Mutating a minibinder against a Rufibacter SmpA/OmlA lipoprotein

The surface covered by this binder joined a short helix, several loops and nearby strands, mixing exposed hydrophobic side chains with charged ones. It belonged to a lipoprotein SmpA/OmlA domain-containing protein from Rufibacter, and the binder was an 87-residue helical design.

Target sequence: MLLLASGACSSRTSNFNFDSGAWKSDVHGCEGKRQELQKELEAIRLDLIGLKEYDIRSLFGKPEAEELLDRSNKSYVYYIKPGPKCASFSVSSETLVLKVRIDALGNTIESAITNSL

Starting binder: NEESEEERLLRIKRRLANYYLEKGKYIIAAYKYYKKEPDKDPEAREIYEEVKEYVEQIIDRLEELLEYFPDDKEIHERLEELKRLLQ

Modelled complex:
Amino acid sequence: MLLLASGACSSRTSNFNFDSGAWKSDVHGCEGKRQELQKELEAIRLDLIGLKEYDIRSLFGKPEAEELLDRSNKSYVYYIKPGPKCASFSVSSETLVLKVRIDALGNTIESAITNSL
Amino acid sequence: NEESEEERLLRIKRRLANYYLEKGKYIIAAYKYYKKEPDKDPEAREIYEEVKEYVEQIIDRLEELLEYFPDDKEIHERLEELKRLLQ
């Protein structure tokens, strides 16, 4: 498999074995594809720390929620299990999200897989 | 290779600490420069306010990083220097 590793800009070529296409195709987690990627996501979760905001968007696409925080920090939320906009979502559904905190300099400073929004 | 999760996290946090320590050096110089005549023109005022925000941001990040490197002298010295800048 040819990876444009040496010529690419950011970290795509540095050991991120993650199917971004499958992830992005499953908007809001409705089809279960993001849940199938949960083990792969956990394997890279700590390596998200230090990445720039644009790298996060390149890996995971547009966040389902973006919360502005103090001092121009922000939080991106991505549903792993089906989110509230999915037809399969019910009051008994368990929430599972990837949360990423990005500071004003554009660096990812936290990444967590959590049940809490 | 056989890096534990804790060792991996510390390596990642060290890289982030080095980034903010280095960025802090440049931000200190910039803040001192623009603080002298912040009202020279509208562009200078805008840059001064942006740099001041970066000083505050770097302080917050370095304080968080002390949880991982509590005895790191460079982090403590840079924090003292940055905080003094804002007084």
């Amino acid at each position: 498999m040819l990876l444009l590793a040496s010529g690419a800009c950011s970290s795509r070529t540095s050991n991120f074995n993650f199917d971004s296409g499958a992830w992005k195709s499953d908007v809001h987690g409705c089809e279960g594809k993001r849940q199938e990627l949960q083990k792969e996501l956990e394997a890279i979760r700590l390596d998200l720390i230090g990445l720039k905001e644009y790298d996060i968007r390149s890996l995971f696409g547009k966040p389902e929620a973006e919360e502005l925080l103090d001092r121009s920090n922000k939080s991106y939320v991505y549903y792993i299990k089906p989110g509230p906009k999915c037809a399969s979502f019910s009051v008994s559904s368990e929430t599972l999200v990837l949360k990423v905190r990005i500071d004003a300099l554009g660096n990812t400073i936290e990444s967590a897989i959590t049940n809490s929004l | 290779n056989e890096e534990s999760e804790e060792e991996r996290l510390l390596r990642i946090k060290r890289r982030l600490a080095n980034y903010y320590l280095e960025k802090g050096k440049y931000i200190i110089a910039a803040y001192k420069y623009y603080k002298k005549e912040p009202d020279k023109d509208p562009e200078a005022r805008e840059i001064y306010e942006e740099v001041k925000e970066y000083v505050e941001q770097i302080i917050d990040r370095l304080e968080e990083l002390l949880e991982y490197f509590p005895d790191d002298k460079e982090i403590h010295e840079r924090l003292e220097e940055l905080k003094r800048l804002l007084q």

Binder helix 1 ran from target Ala43, Leu46 and Asp47 past Ile49 to Asp103, Leu105 and Asn107. Helix 2 covered target Arg71 to Asn73 and the region from Arg101 to Ile109. Every structure and binding outcome described here came from computation, not from experiment. Each variant was compared with the parent sequence, meaning the best design up to that point, and all mutations were in the binder.

Variant 1. Tyr19Leu + Tyr20Asp + Asp60Gly altered both helices. Tyr19 had rested on target Asn107, Tyr20 had hydrogen-bonded to target Asp103 and Asn107, and Asp60 had formed a salt bridge with target Arg71. The combination was predicted to be severely damaging. No reliable binding pose emerged, perhaps because several polar contacts were removed at once.

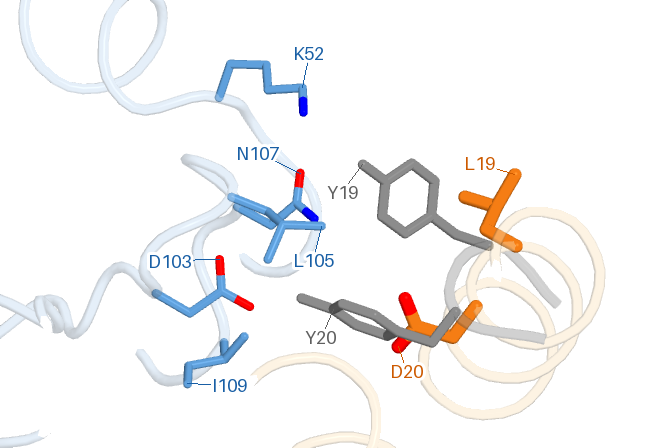
Tyr19Leu + Tyr20Asp overlaid on the parent's pose near target Asp103, Leu105 and Asn107, with old side chains gray, new ones orange and target residues blue. Dashes in these pictures mark polar contacts in a single prediction; only those that persist from model to model count as bonds in the text.

Variant 2. Glu53Trp replaced a helix 2 glutamate that had hydrogen-bonded to target Ser72. It underperformed badly in silico and could not be placed with confidence. The bulky indole probably could not stand in for a carboxylate as a hydrogen-bond acceptor.

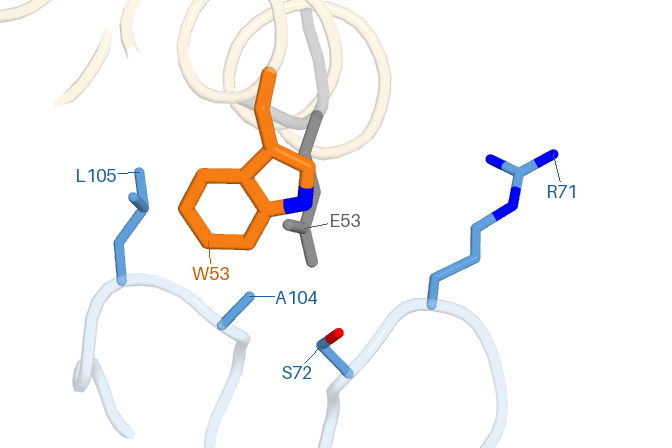
Glu53Trp beside target Arg71, Ser72, Ala104 and Leu105.

Variant 3. Glu56Arg + Gln57Tyr + Asp60Glu changed three helix 2 neighbors of target Arg71. Glu56 had grazed it, Asp60 had paired with its charge, and Gln57 had hydrogen-bonded to its backbone and to target Asn73 while lying against Asp103, Ala104 and Leu105. The set was predicted to destabilize the complex greatly, leaving no dependable pose. Repulsion between arginines or crowding by tyrosine may have contributed.

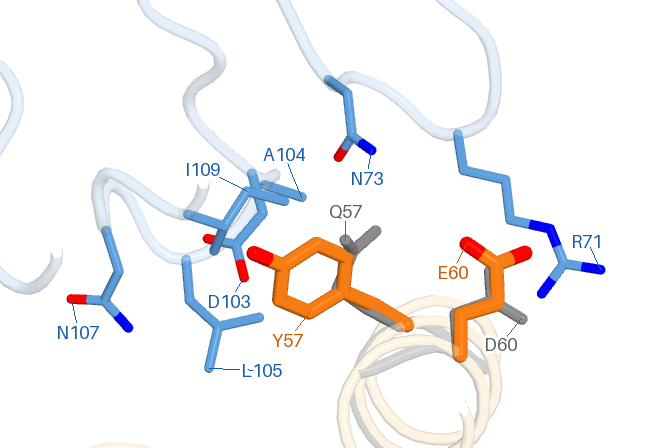
Gln57Tyr + Asp60Glu overlaid on the parent's pose near target Arg71, Asn73 and Asp103.

Variant 4. Tyr20Phe removed only the hydroxyl from the helix 1 tyrosine that had hydrogen-bonded to target Asp103 and Asn107. This was predicted to be highly damaging, and the binder's position became uncertain. Since the ring remained, the hydroxyl's bonds were probably a key anchor.

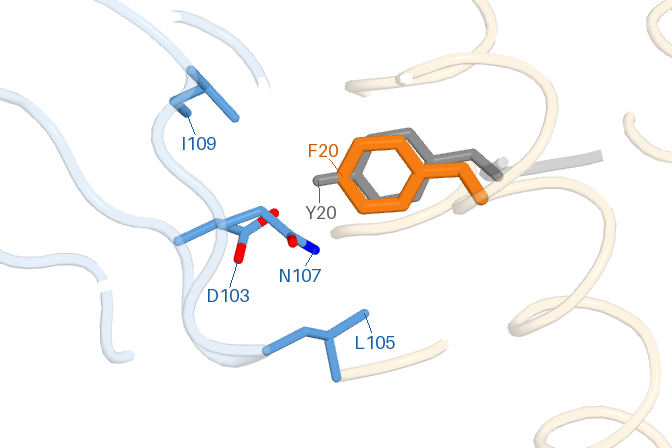
Tyr20Phe among target Asp103, Leu105, Asn107 and Ile109.

Variant 5. Ile12Thr + Glu56Asp + Glu64Leu changed a helix 1 isoleucine seated on target Leu46, Asp47 and Ile49, and two glutamates that had brushed target Arg71 and Arg101, respectively. In silico, the variant fell far below the parent sequence, with no trustworthy pose. A smaller, more polar residue at position 12 may have covered the hydrophobic patch poorly, although its effect was not isolated.

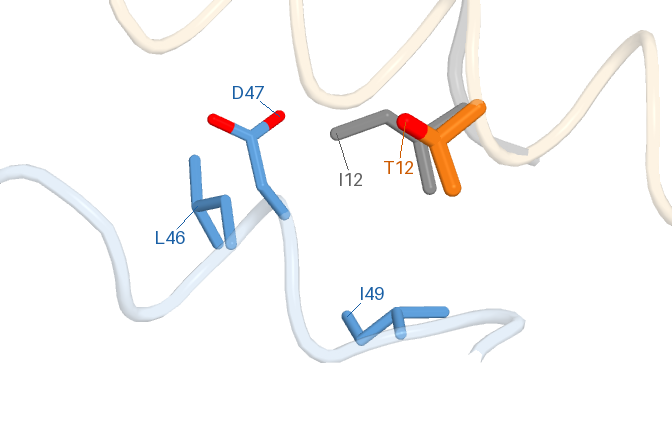
Ile12Thr overlaid on the parent's pose at target Leu46, Asp47 and Ile49.

Variant 6. Ile12Arg changed only the isoleucine on that patch. A large destabilization was predicted, and no clear binding mode was found. Although target Asp47 offered an opposite charge, the site apparently favored compact hydrophobic packing.

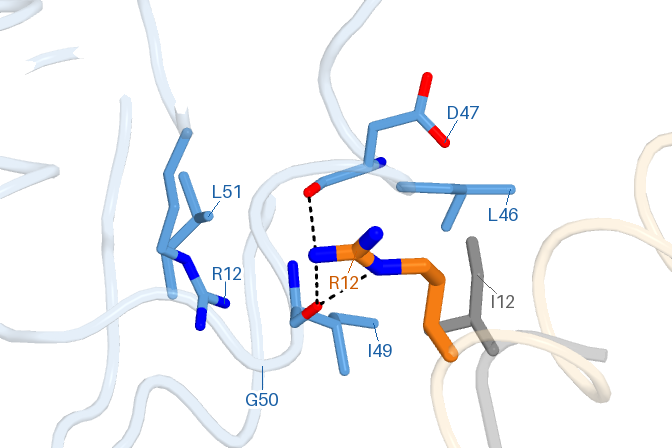
Ile12Arg near target Leu46, Asp47, Ile49 and Gly50.

Variant 7. Glu5Phe + Arg8Lys + Glu64Arg involved the edges of the interface. Glu5 had leaned on target Leu46, Arg8 had bonded to the backbone of target Ala43 and paired with Asp47, and Glu64 had skimmed target Arg101. The trio underperformed by a wide margin in silico and gave no credible pose. Lysine may have been unable to make both of arginine's contacts, and the new Arg64 may have repelled target Arg101.

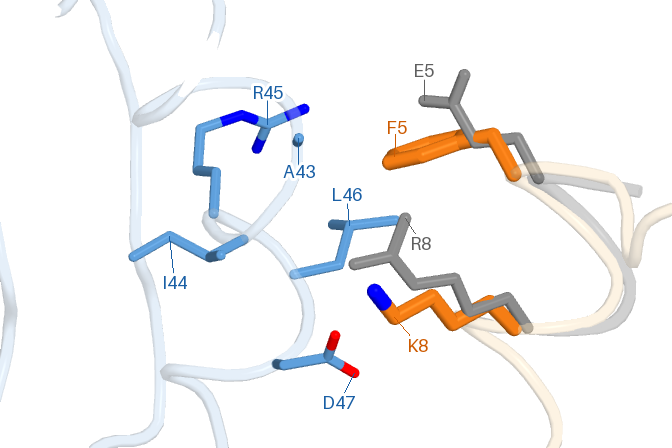
Glu5Phe + Arg8Lys overlaid on the parent's pose along target Ala43 to Asp47.

Variant 8. Arg8Val + Glu53Thr + Asp60Gln neutralized the partners of target Asp47, Ser72 and Arg71, respectively. Together they were predicted to be very damaging, and the pose was unresolved. Losing two salt bridges was a plausible cause, though no single mutation could be blamed.

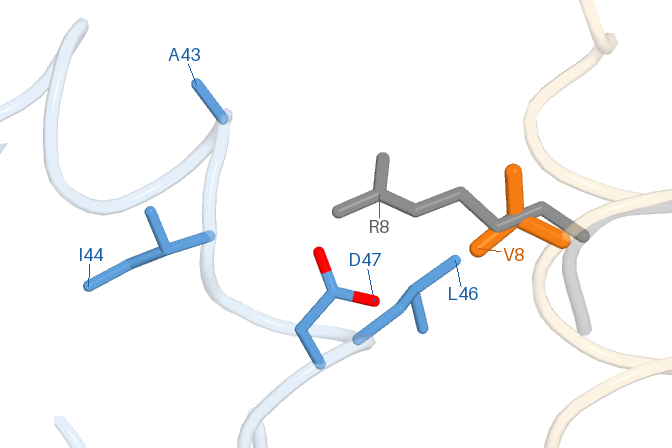
Arg8Val overlaid on the parent's pose near target Ala43, Leu46 and Asp47.

Variant 9. Asp60Glu added one methylene to the side chain that had formed a salt bridge with target Arg71. The variant underperformed in silico. With no reliable pose to inspect, the likeliest inference was that the pairing depended on reach as well as charge.

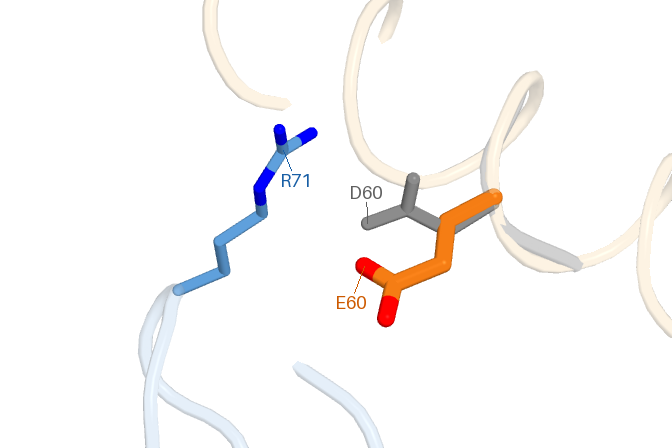
Asp60Glu overlaid on the parent's pose beside target Arg71.

Variant 10. Gln57Asp shortened and charged the residue that had hydrogen-bonded to target Asn73 and the Arg71 backbone and touched Asp103 through Leu105. It was predicted to be advantageous and became the parent sequence. Asp57 kept the Asn73 bond and the contacts with Asp103 and Ala104, while binder Tyr20, Glu53 and Tyr54 gained packing against target Leu105, Arg71 and Ala104, respectively. The shorter side chain may have let these neighbors settle closer, outweighing the like charge of target Asp103.

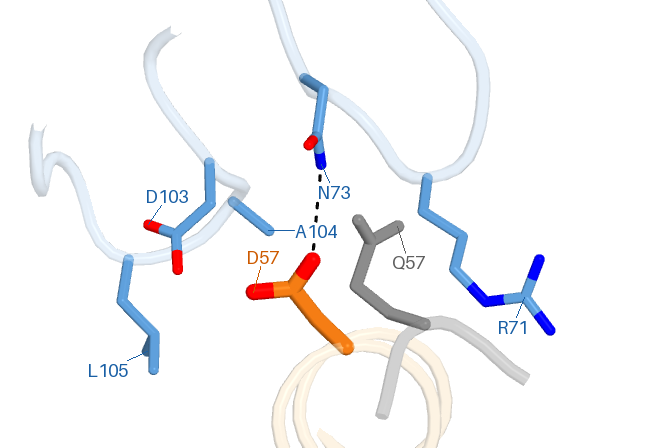
Gln57Asp among target Arg71, Asn73, Asp103, Ala104 and Leu105.

Variant 11. Glu5Thr + Val51Phe + Asp57Thr changed the glutamate on target Leu46, a helix 2 valine with no consistent target contact, and the aspartate next to target Asn73 and Asp103. The combination was predicted to stabilize the complex, and all three mutations were carried forward. Thr57 lay against target Asp103 and Leu105 without the Asn73 bond, and binder Arg61 went from touching Asp103 to forming a salt bridge with it. Thr5 only grazed Leu46, and Phe51 made no lasting contact. Relief of charge repulsion at position 57 was a plausible reason, but the three effects were not separated.

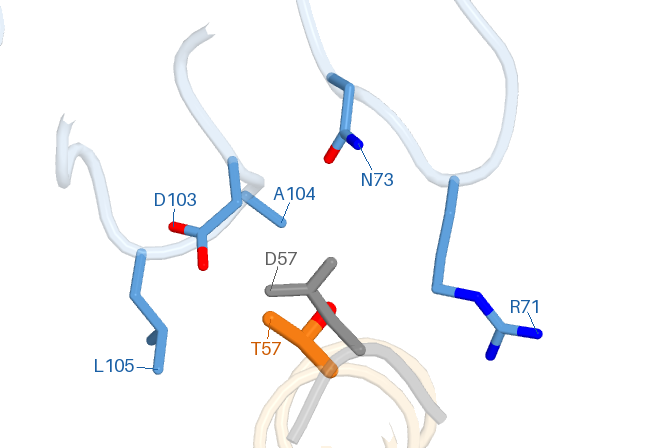
Asp57Thr near target Asn73, Asp103 and Leu105.

Variant 12. Arg61Lys exchanged the helix 2 arginine that had paired with target Asp103 and rested on Ile109, close to Arg101. The swap was predicted to be strongly destabilizing and yielded no convincing pose. Charge was conserved, so the reach and broad hydrogen-bonding group of arginine probably mattered.

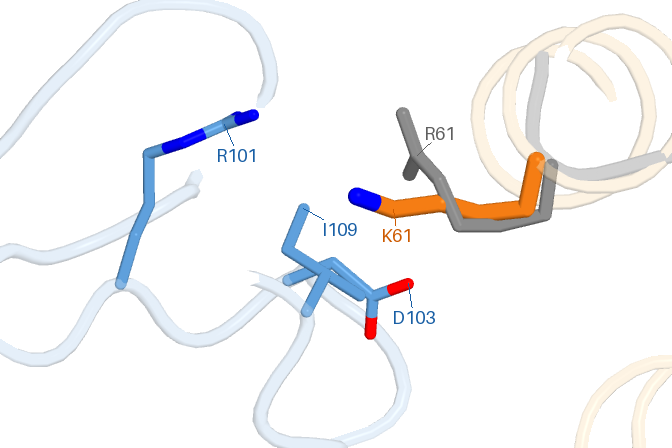
Arg61Lys overlaid on the parent's pose near target Arg101, Asp103 and Ile109.

Variant 13. Tyr19Val removed a helix 1 tyrosine that, in this parent, had hydrogen-bonded to target Lys52 and lain against Asn107. The mutation was predicted to be damaging. Valine scarcely reached Asn107, and contact with target Ala104 shifted from binder Tyr54 to Glu53. The small nonpolar side chain likely replaced neither the ring's coverage nor its hydrogen bond.

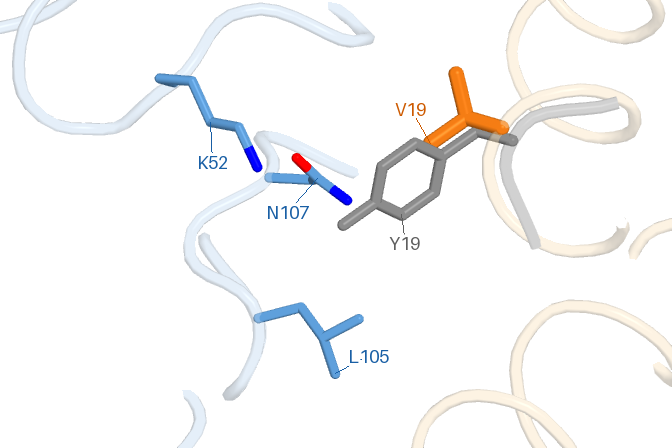
Tyr19Val beside target Lys52, Leu105 and Asn107.

Variant 14. Asp60Trp put a large aromatic group in place of the aspartate paired with target Arg71. In silico, it underperformed heavily. Tryptophan still touched Arg71, but the salt bridge vanished and binder Arg61 now lay near that positive charge. Binder Glu53 also lost its contacts with target Arg71 and the Ser72 backbone. Packing alone apparently could not replace the charge pair.

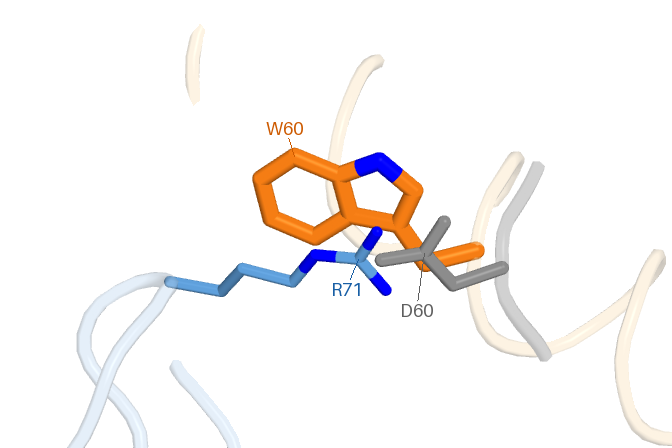
Asp60Trp beside target Arg71.

Variant 15. Leu16Phe enlarged a helix 1 residue that had only lightly touched target Ile49 and Gly50 in this parent. It was predicted to destabilize the complex. The ring pressed against both residues and reached target Asn107 and Ile109, so the contacts did not explain the decline.

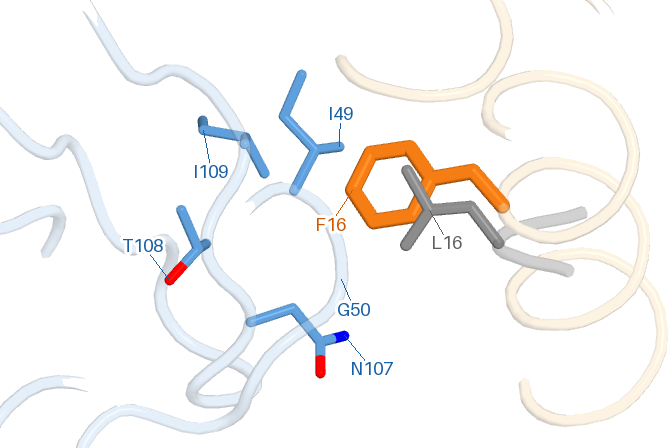
Leu16Phe among target Ile49, Gly50, Asn107 and Ile109.

Variant 16. Tyr20His replaced the tyrosine that had hydrogen-bonded to target Asp103 and Asn107 and touched Leu105. Severe damage was predicted, with no well-defined pose. Histidine can form hydrogen bonds, but it was probably too short to reproduce those of the hydroxyl.

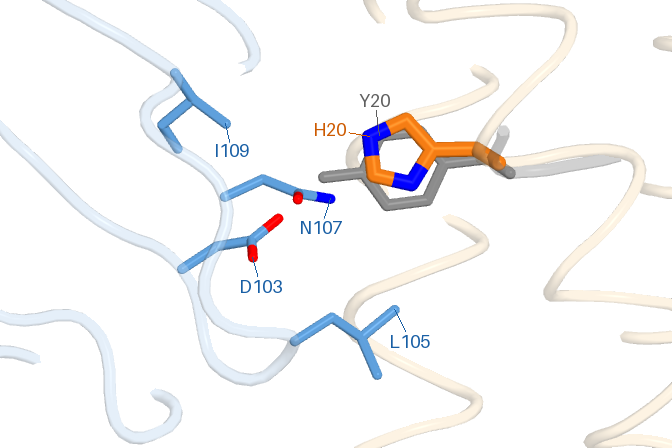
Tyr20His overlaid on the parent's pose near target Asp103, Leu105 and Asn107.

The best design overall was variant 11, which differed from the start by Glu5Thr + Val51Phe + Gln57Thr. It far outperformed the starting binder in silico, with a confidently predicted interface.

Final binder: NEESTEERLLRIKRRLANYYLEKGKYIIAAYKYYKKEPDKDPEAREIYEEFKEYVETIIDRLEELLEYFPDDKEIHERLEELKRLLQ

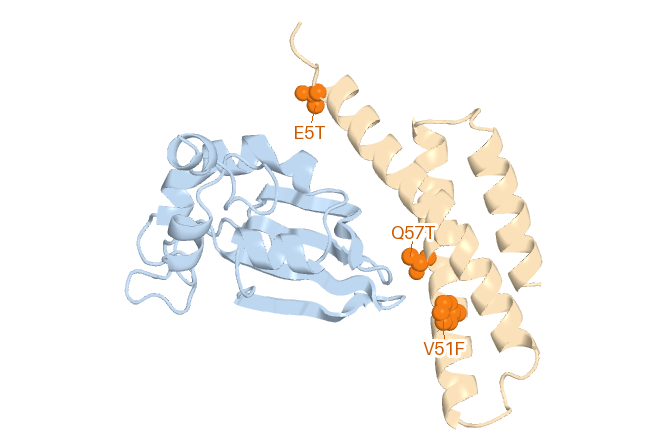
The final complex, with the target pale blue, the binder pale orange and side chains that differ from the start as orange spheres.

On helix 1, the predictions favored tyrosine at position 20 to hydrogen-bond with target Asp103 and Asn107, tyrosine at 19 to reach target Lys52, and hydrophobic isoleucine at 12 against target Leu46 and Ile49. Binder Arg8 paired with target Asp47, although it was never mutated alone. On helix 2, they favored glutamate at 53 for target Ser72, aspartate at 60 for target Arg71, arginine at 61 for target Asp103, and a short side chain at 57, possibly best left uncharged. In the final model, binder Tyr54 and Ile58 also covered target Leu105, and binder Glu56 made a second salt bridge to target Arg71.

The predictions disfavored bulky aromatics at binder positions 16, 53 and 60, and arginine at 12. They also disfavored the conservative swaps Tyr20Phe, Asp60Glu and Arg61Lys, which suggested that this surface called for a precise length and hydrogen-bonding geometry in its polar partners.